Engineer: The target is a CHAP domain-containing protein from Hymenobacteraceae.

Its sequence is: MYNSQIGVNERGGNNRGPEVKQYLASVNLSEGYAWCGAFANWVMKQCGMQAPKGAAMAMAWFPNSKTIWKRSRKDNATPQRGDLFALYYNSLGRIGHVGFIEKWDYGDGYAITVEGNTNDAGSREGDGVYRKRRLIRQLYAVSDWITASGGGALNL

The starting minibinder is: MDYDFEGELSDEELLLALASLIARKRVTPSELAYAKAYLDRAKREGVSPSAARKLERAIKRYEAEQ

Modelled complex:
Amino acid sequence: MYNSQIGVNERGGNNRGPEVKQYLASVNLSEGYAWCGAFANWVMKQCGMQAPKGAAMAMAWFPNSKTIWKRSRKDNATPQRGDLFALYYNSLGRIGHVGFIEKWDYGDGYAITVEGNTNDAGSREGDGVYRKRRLIRQLYAVSDWITASGGGALNL
Amino acid sequence: MDYDFEGELSDEELLLALASLIARKRVTPSELAYAKAYLDRAKREGVSPSAARKLERAIKRYEAEQ
């Protein structure tokens, strides 16, 4: 599901556009608000998977019971396609961004992600839905919402 | 502040977490908008009235100070 959204861009101002409006509507918000959590919620709902209450807030995606990997922890499971990653924002003092893991390449030290409310580094385009390459050491946590949803095939 | 929680947030926990962020003035504009939308729904459905009142008071105080 999220692969069909790669290339969606904000239109008509920050955090706006027909697709962004749809993501925000899935969490009962009008456009004009940060939407990384709303994007994740929309994708999971389209796939018939579970999402947390408060999915608009990135931190809601990372209860300890669903967190399978943390940067600060030594005994981690390997993130899989469809798992959610977190970024911690020091300015907020909490998790401030969420997106999807597409590929976990521990040997090369990076993950391929798909995420909303972000941009392509070096791009002149505004925020959108992008596939990105992120250093694993920069990720804060990864949660698994797929296994709890019955372990069915995820159509991402 | 890190909201370290074991299970998925309940309605009550989410209302209280939002109230805490707002009371401590650590809320983003997007989170404030979500808090208001969620409060309206919680009041309409009668969900967790005590927590909803705490959130409502936090929002009112926050906006009075802006």

Analyst: Every structure here is computed, and every effect comes from comparing predictions rather than from measurement.

Engineer: In the first trial, does A37V, in the binder's second helix, show enhanced affinity over the starting design?

Analyst: Yes, predicted affinity is enhanced. Alanine only grazes target N28 and L29, while valine packs against N28, so its extra methyl groups probably fill a small gap. Binder E8 loses its salt bridge to target K66, yet the variant comes out ahead and becomes the template, the design that further mutations build on.

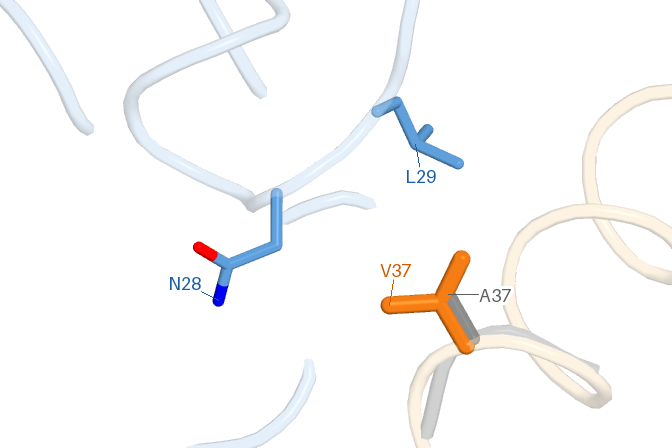
A37V beside target N28 and L29, with the old side chain gray, the new one orange and target residues blue. Each close-up shows one of several predicted models, with close polar atoms joined by dashes; a bond that most other predictions lack is treated as absent in the text.

Engineer: What does M1N, at the binder's N-terminus, do to the strength of the complex?

Analyst: It is predicted to strengthen it. Methionine has no lasting contact, whereas the new residue rests against target Y140 and hydrogen-bonds to it through the backbone. That may secure a loose chain end. M1N joins the template.

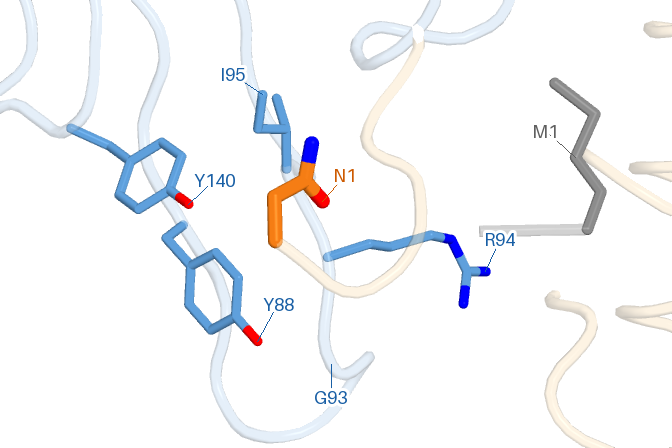
M1N near target Y88, G93, R94, I95 and Y140, with the old binder laid onto the new pose.

Engineer: Does S30W, early in the second helix, reduce binding to the target?

Analyst: Yes, it sharply reduces predicted binding. Serine sits against target Y33 and hydrogen-bonds to the backbone of target A34. With tryptophan, no reliable bound arrangement emerges, so I can only infer that the large ring fits poorly where a small hydroxyl serves.

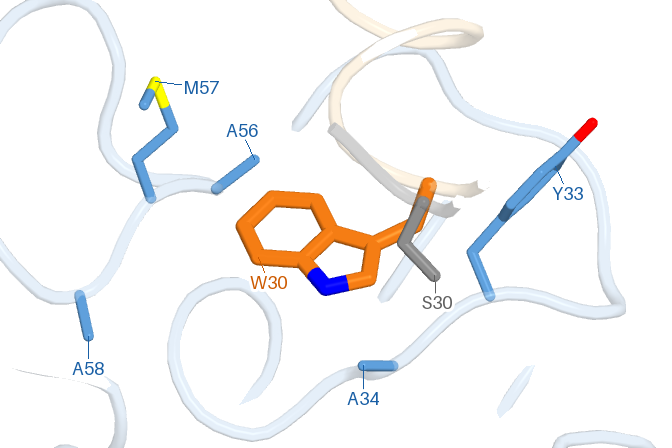
S30W with target Y33, A34, A56, M57 and A58.

Engineer: I'm deciding whether to order A33W, a turn further along that helix. Does it bind better or worse than the template?

Analyst: Far worse; modelled binding drops steeply. Alanine lies against target Y33, and the tryptophan variant cannot be placed on the target with confidence. A methyl group may allow a close approach that a bulky side chain prevents.

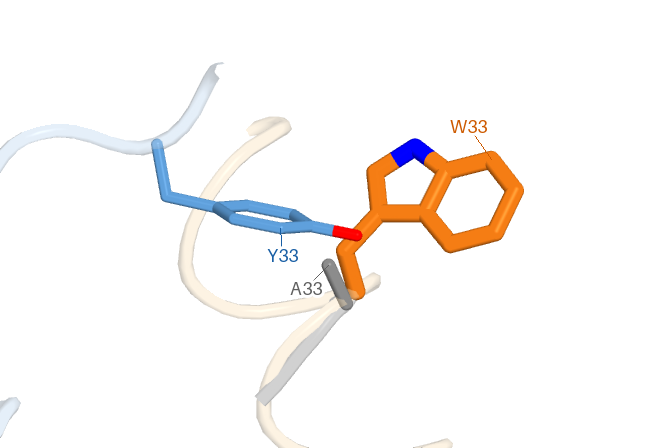
A33W beside target Y33.

Engineer: Would E6I, in the N-terminal loop, hurt how this binder sticks to the target?

Analyst: Yes, it's predicted to hurt badly. Binder E6 uses its backbone to hydrogen-bond with target N64 and S65. Isoleucine instead settles against target M57, M59 and A60, and binder D4 loses its bond to target N64. The loop appears to shift, and the new nonpolar contacts apparently fail to compensate.

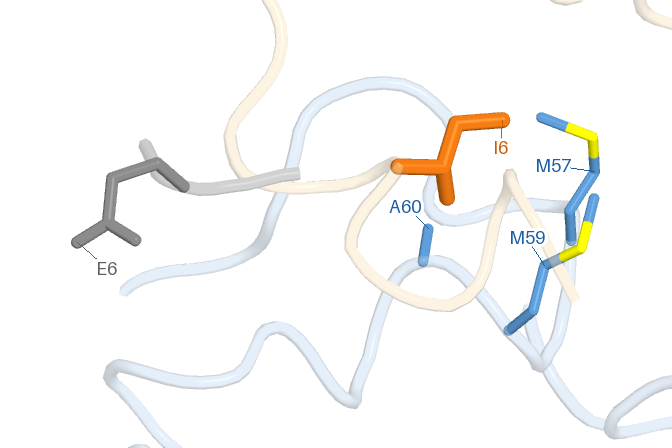
E6I with target M57, M59 and A60, the old binder overlaid on the new pose.

Engineer: Does E6S, at the same position, show enhanced affinity over the template?

Analyst: No, predicted affinity is greatly diminished. Serine loses the backbone bonds to target N64 and S65 and merely brushes P63. Binder Y3 also leaves target M59 and R94, and binder F5 leaves target F62. Even a residue that binds through its backbone may need a suitable side chain to keep the loop positioned.

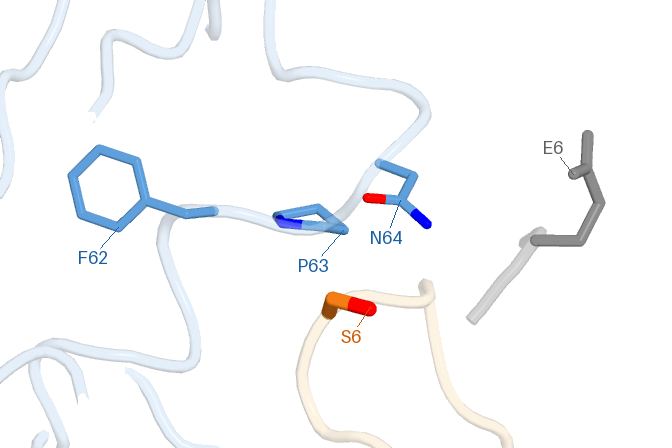
E6S with target F62, P63 and N64, the old binder overlaid on the new pose.

Engineer: What does Y38R, in the second helix, do to the strength of the complex?

Analyst: It weakens the modelled complex. Tyrosine only skims target K53 in this template, and arginine only skims target G54, so those contacts explain little. Binder V37 does lose its packing against target N28, which may contribute.

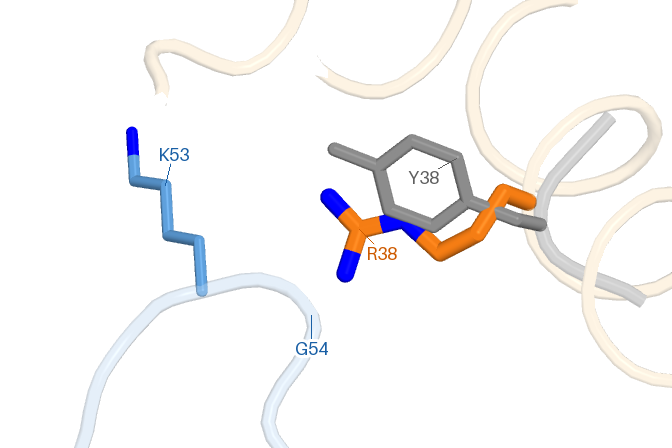
Y38R beside target K53 and G54.

Engineer: Does D4M, in the N-terminal loop, reduce binding?

Analyst: Yes, a large reduction is predicted. Aspartate hydrogen-bonds to target N64, while methionine makes only glancing contact with target N64 and K70. Binder Y3 comes off target M59, and binder F5 off target A60 and F62. The short polar side chain probably helps hold its aromatic neighbours in place.

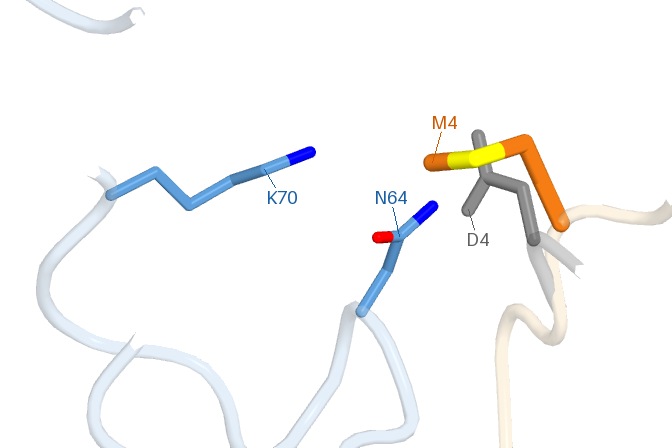
D4M beside target N64 and K70.

Engineer: Suppose I order A17I, in the first helix. Does it bind better or worse than the template?

Analyst: Better; predicted binding improves. Alanine scarcely reaches target M59, but isoleucine packs against it, a plausible match of two hydrophobic side chains. Binder F5 gives up its own contact with M59, while binder L9 gains packing on target A60 and binder S30 a hydrogen bond to target D120. A17I is carried forward with A37V and M1N.

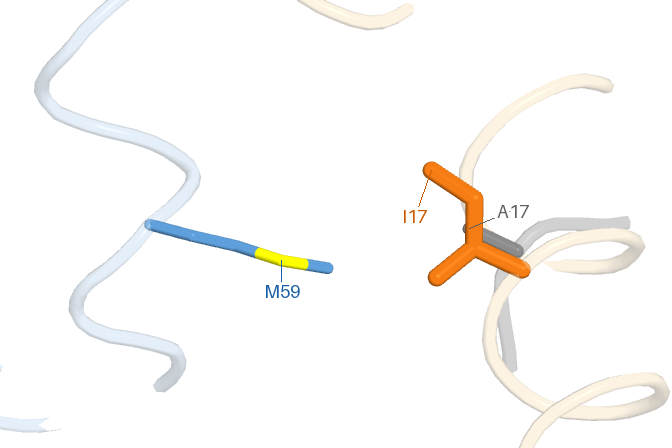
A17I beside target M59.

Engineer: Would F5W, in the N-terminal loop, hurt how the binder sticks?

Analyst: Yes, it's predicted to hurt. Phenylalanine lies against target A60, F62 and P63. Tryptophan keeps the backbone bond to target N64 but trades F62 for M59, and binder I17 loses its contact with that methionine. The larger ring may be competing with I17 for the same surface.

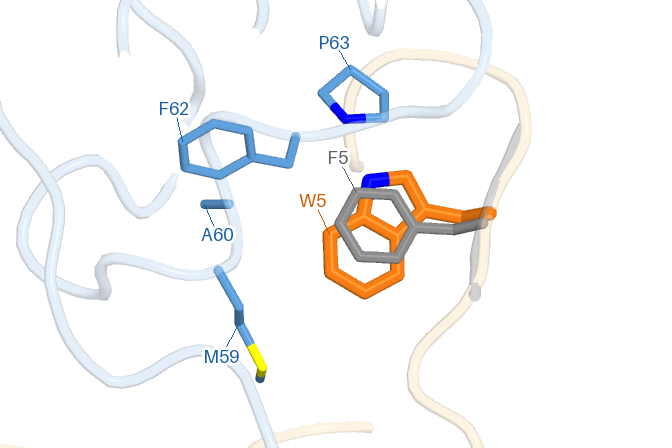
F5W with target M59, A60, F62 and P63.

Engineer: Does E6L, next along the loop, show enhanced affinity over the template?

Analyst: No, predicted affinity is comparable. Leucine keeps the backbone bond to target N64 but loses those to S65. Binder D4 moves from target N64 to target R94 and I95, which may offset the losses. Glutamate is therefore not indispensable on this template, though it stays.

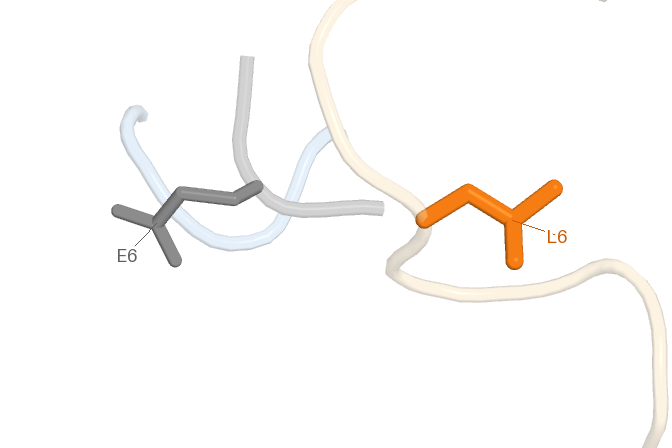
E6L with the old binder laid onto the new pose and no target residue near enough to draw.

Engineer: What does S30D, in the second helix, do to the strength of the complex?

Analyst: It is expected to weaken it. Aspartate fits against target Y33 and A34 but loses serine's hydrogen bonds to the A34 backbone and target D120. A likely reason is that a carboxylate cannot donate a hydrogen bond as a hydroxyl can, and its charge may sit poorly near D120.

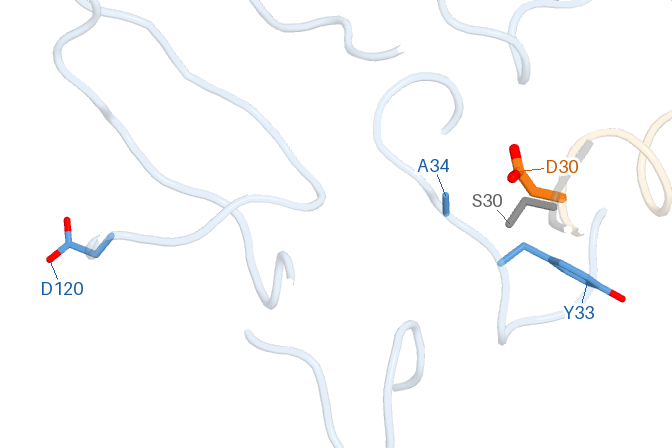
S30D with target Y33, A34 and D120.

Engineer: Does L21A, in the first helix, reduce binding?

Analyst: No, it increases predicted binding. Leucine packs against target R94, which alanine hardly reaches, so the local change doesn't explain the gain. Elsewhere, binder F5 trades target A60 for M59, binder Y34 trades packing on target G54 for a bond to the target A34 backbone, and binder V37 reaches target L29. The smaller residue may let the binder settle differently. L21A joins the template.

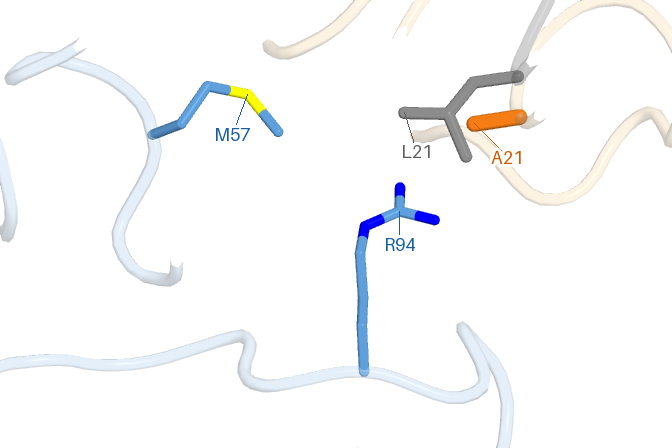
L21A beside target M57 and R94.

Engineer: I'm weighing an order for the loop mutation E6R. Does it bind better or worse than the template?

Analyst: Worse; computed binding drops. Arginine keeps the same backbone bonds to target N64 and S65, so its contacts offer no explanation. Binder Y38 loses a bond to the backbone of target G54. Reversing the charge near target K66 might also matter, but that is conjecture.

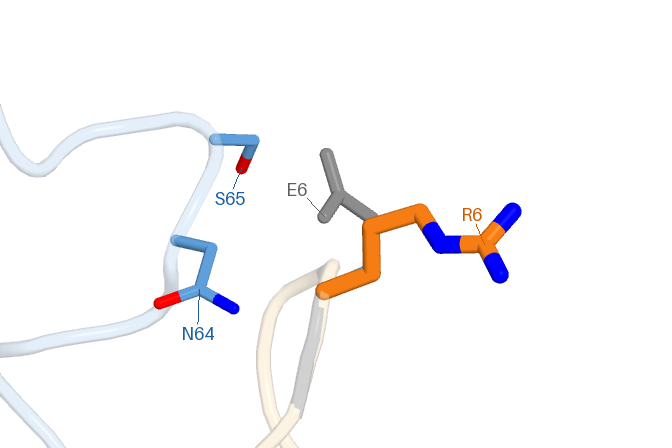
E6R beside target N64 and S65.

Engineer: Would A33K, in the second helix, hurt how the binder sticks?

Analyst: Yes, it's predicted to hurt a great deal. Lysine keeps alanine's contact with target Y33 and adds a hydrogen bond to the backbone of target G32. However, binder E31, V37 and Y38 lose contacts with target M57, N28 and G54, respectively. As with tryptophan, extra bulk here may keep the helix from seating.

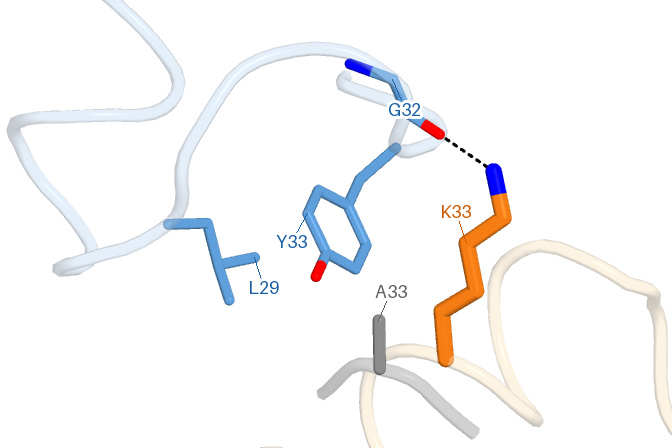
A33K with target L29, G32 and Y33.

Engineer: Does D11N, in the first helix, show enhanced affinity over the template?

Analyst: No, modelled affinity is diminished. Asparagine still lies against target K53 but, being neutral, cannot keep aspartate's salt bridge. Binder Y38 and R41 also lose bonds to the target backbone at A55 and K53. Since the two side chains are similar in size, charge is probably what counts.

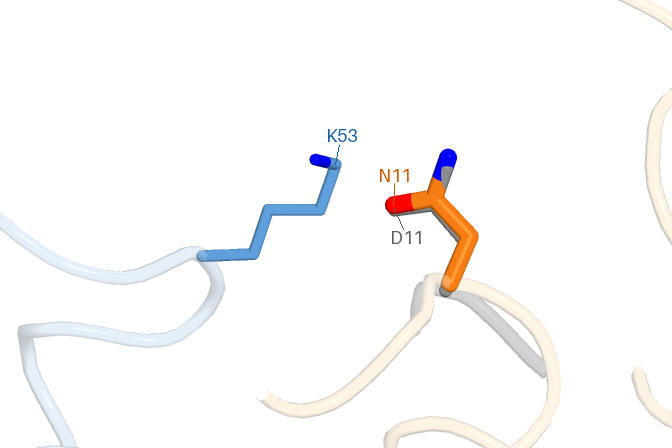
D11N beside target K53.

Engineer: What does N1W, at the N-terminus, do to the strength of the complex?

Analyst: It greatly weakens it in the prediction. In the current template, asparagine rests on target Y88 and bonds to it through its backbone. Tryptophan finds no stable partner, and binder D2 loses its backbone bond to target G93, suggesting that the chain end comes loose.

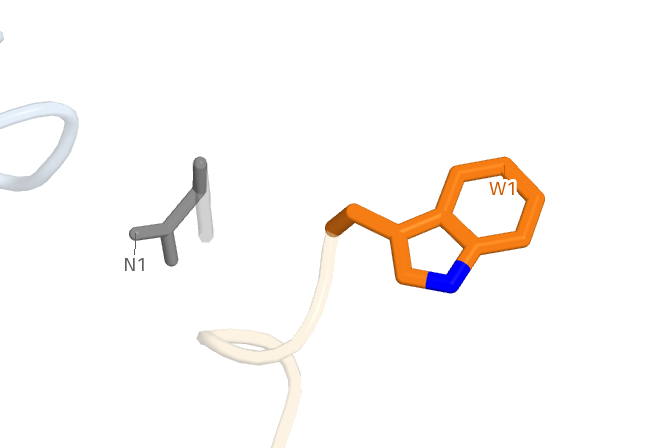
N1W with the old binder laid onto the new pose and no target residue near enough to draw.

Engineer: Does D2F, the next loop position, reduce binding?

Analyst: Yes, predicted binding falls steeply. Aspartate's backbone pairs with that of target G93, whereas phenylalanine holds no persistent contact. Binder Y34, V37 and Y38 also lose contacts with target A34, N28 and G54. An aromatic ring may disfavor the loop shape that the backbone pairing needs.

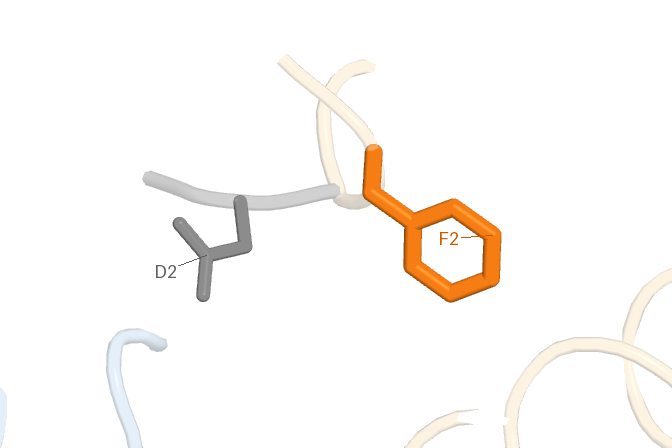
D2F with the old binder overlaid on the new pose and no target residue close enough to show.

Engineer: If I order R41D, in the second helix, should it bind better or worse than the template?

Analyst: Worse; binding is expected to drop. Arginine lies along target K53 and hydrogen-bonds to its backbone, while aspartate keeps no dependable contact. An acid might seem a natural partner for lysine, but this site appears to call for arginine's reach and hydrogen-bond donors.

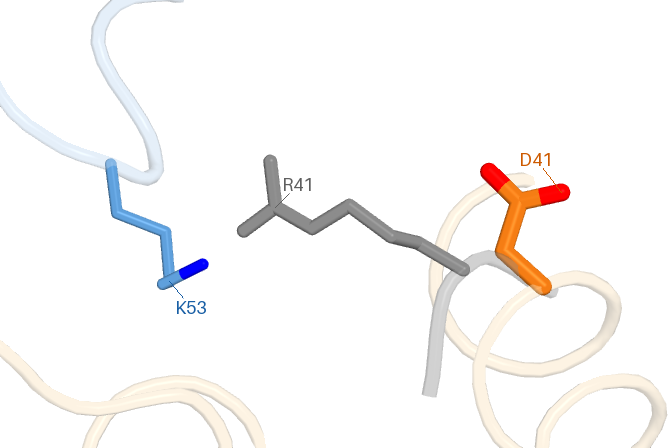
R41D beside target K53.

Engineer: Which design comes out best overall?

Analyst: The one carrying M1N, A17I, L21A and A37V. It is predicted to bind far better than the starting design, and its interface is modelled with confidence.

Its sequence is: NDYDFEGELSDEELLLILASAIARKRVTPSELAYAKVYLDRAKREGVSPSAARKLERAIKRYEAEQ

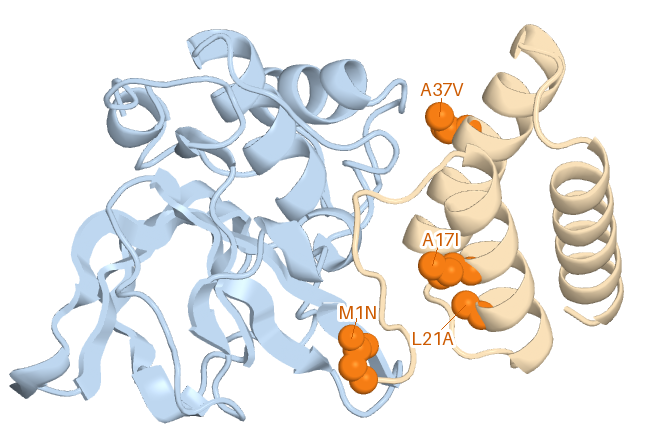
The whole final complex, with the target pale blue, the binder pale orange and the side chains that differ from the start as orange spheres.

Engineer: What does this target want from a binder?

Analyst: The predictions favor an N-terminal loop held by backbone hydrogen bonds to target Y88, G93, N64 and S65. In the binder, that goes with short polar residues at N1, D2 and D4, where the large hydrophobic replacements fare very poorly. Phenylalanine suits position 5 better than tryptophan, packing on target M59, F62 and P63. Binder position 6 accepts glutamate or leucine, while arginine does worse, and isoleucine and serine far worse on an earlier template.

In the binder's first helix, they favor a negative charge at 11 for target K53, a hydrophobic side chain at 17 that reaches target M59, and alanine over leucine at 21.

In the second helix, they favor a small hydroxyl at 30 and alanine at 33, both against target Y33, and valine at 37 against target N28 and L29. Binder Y38 and R41 supply hydrogen bonds to the target backbone from K53 to A56. The changes to avoid there are bulk at 30 or 33, aspartate at 30 or 41, and arginine at 38. A new contact seems to be worth little when it unseats those around it.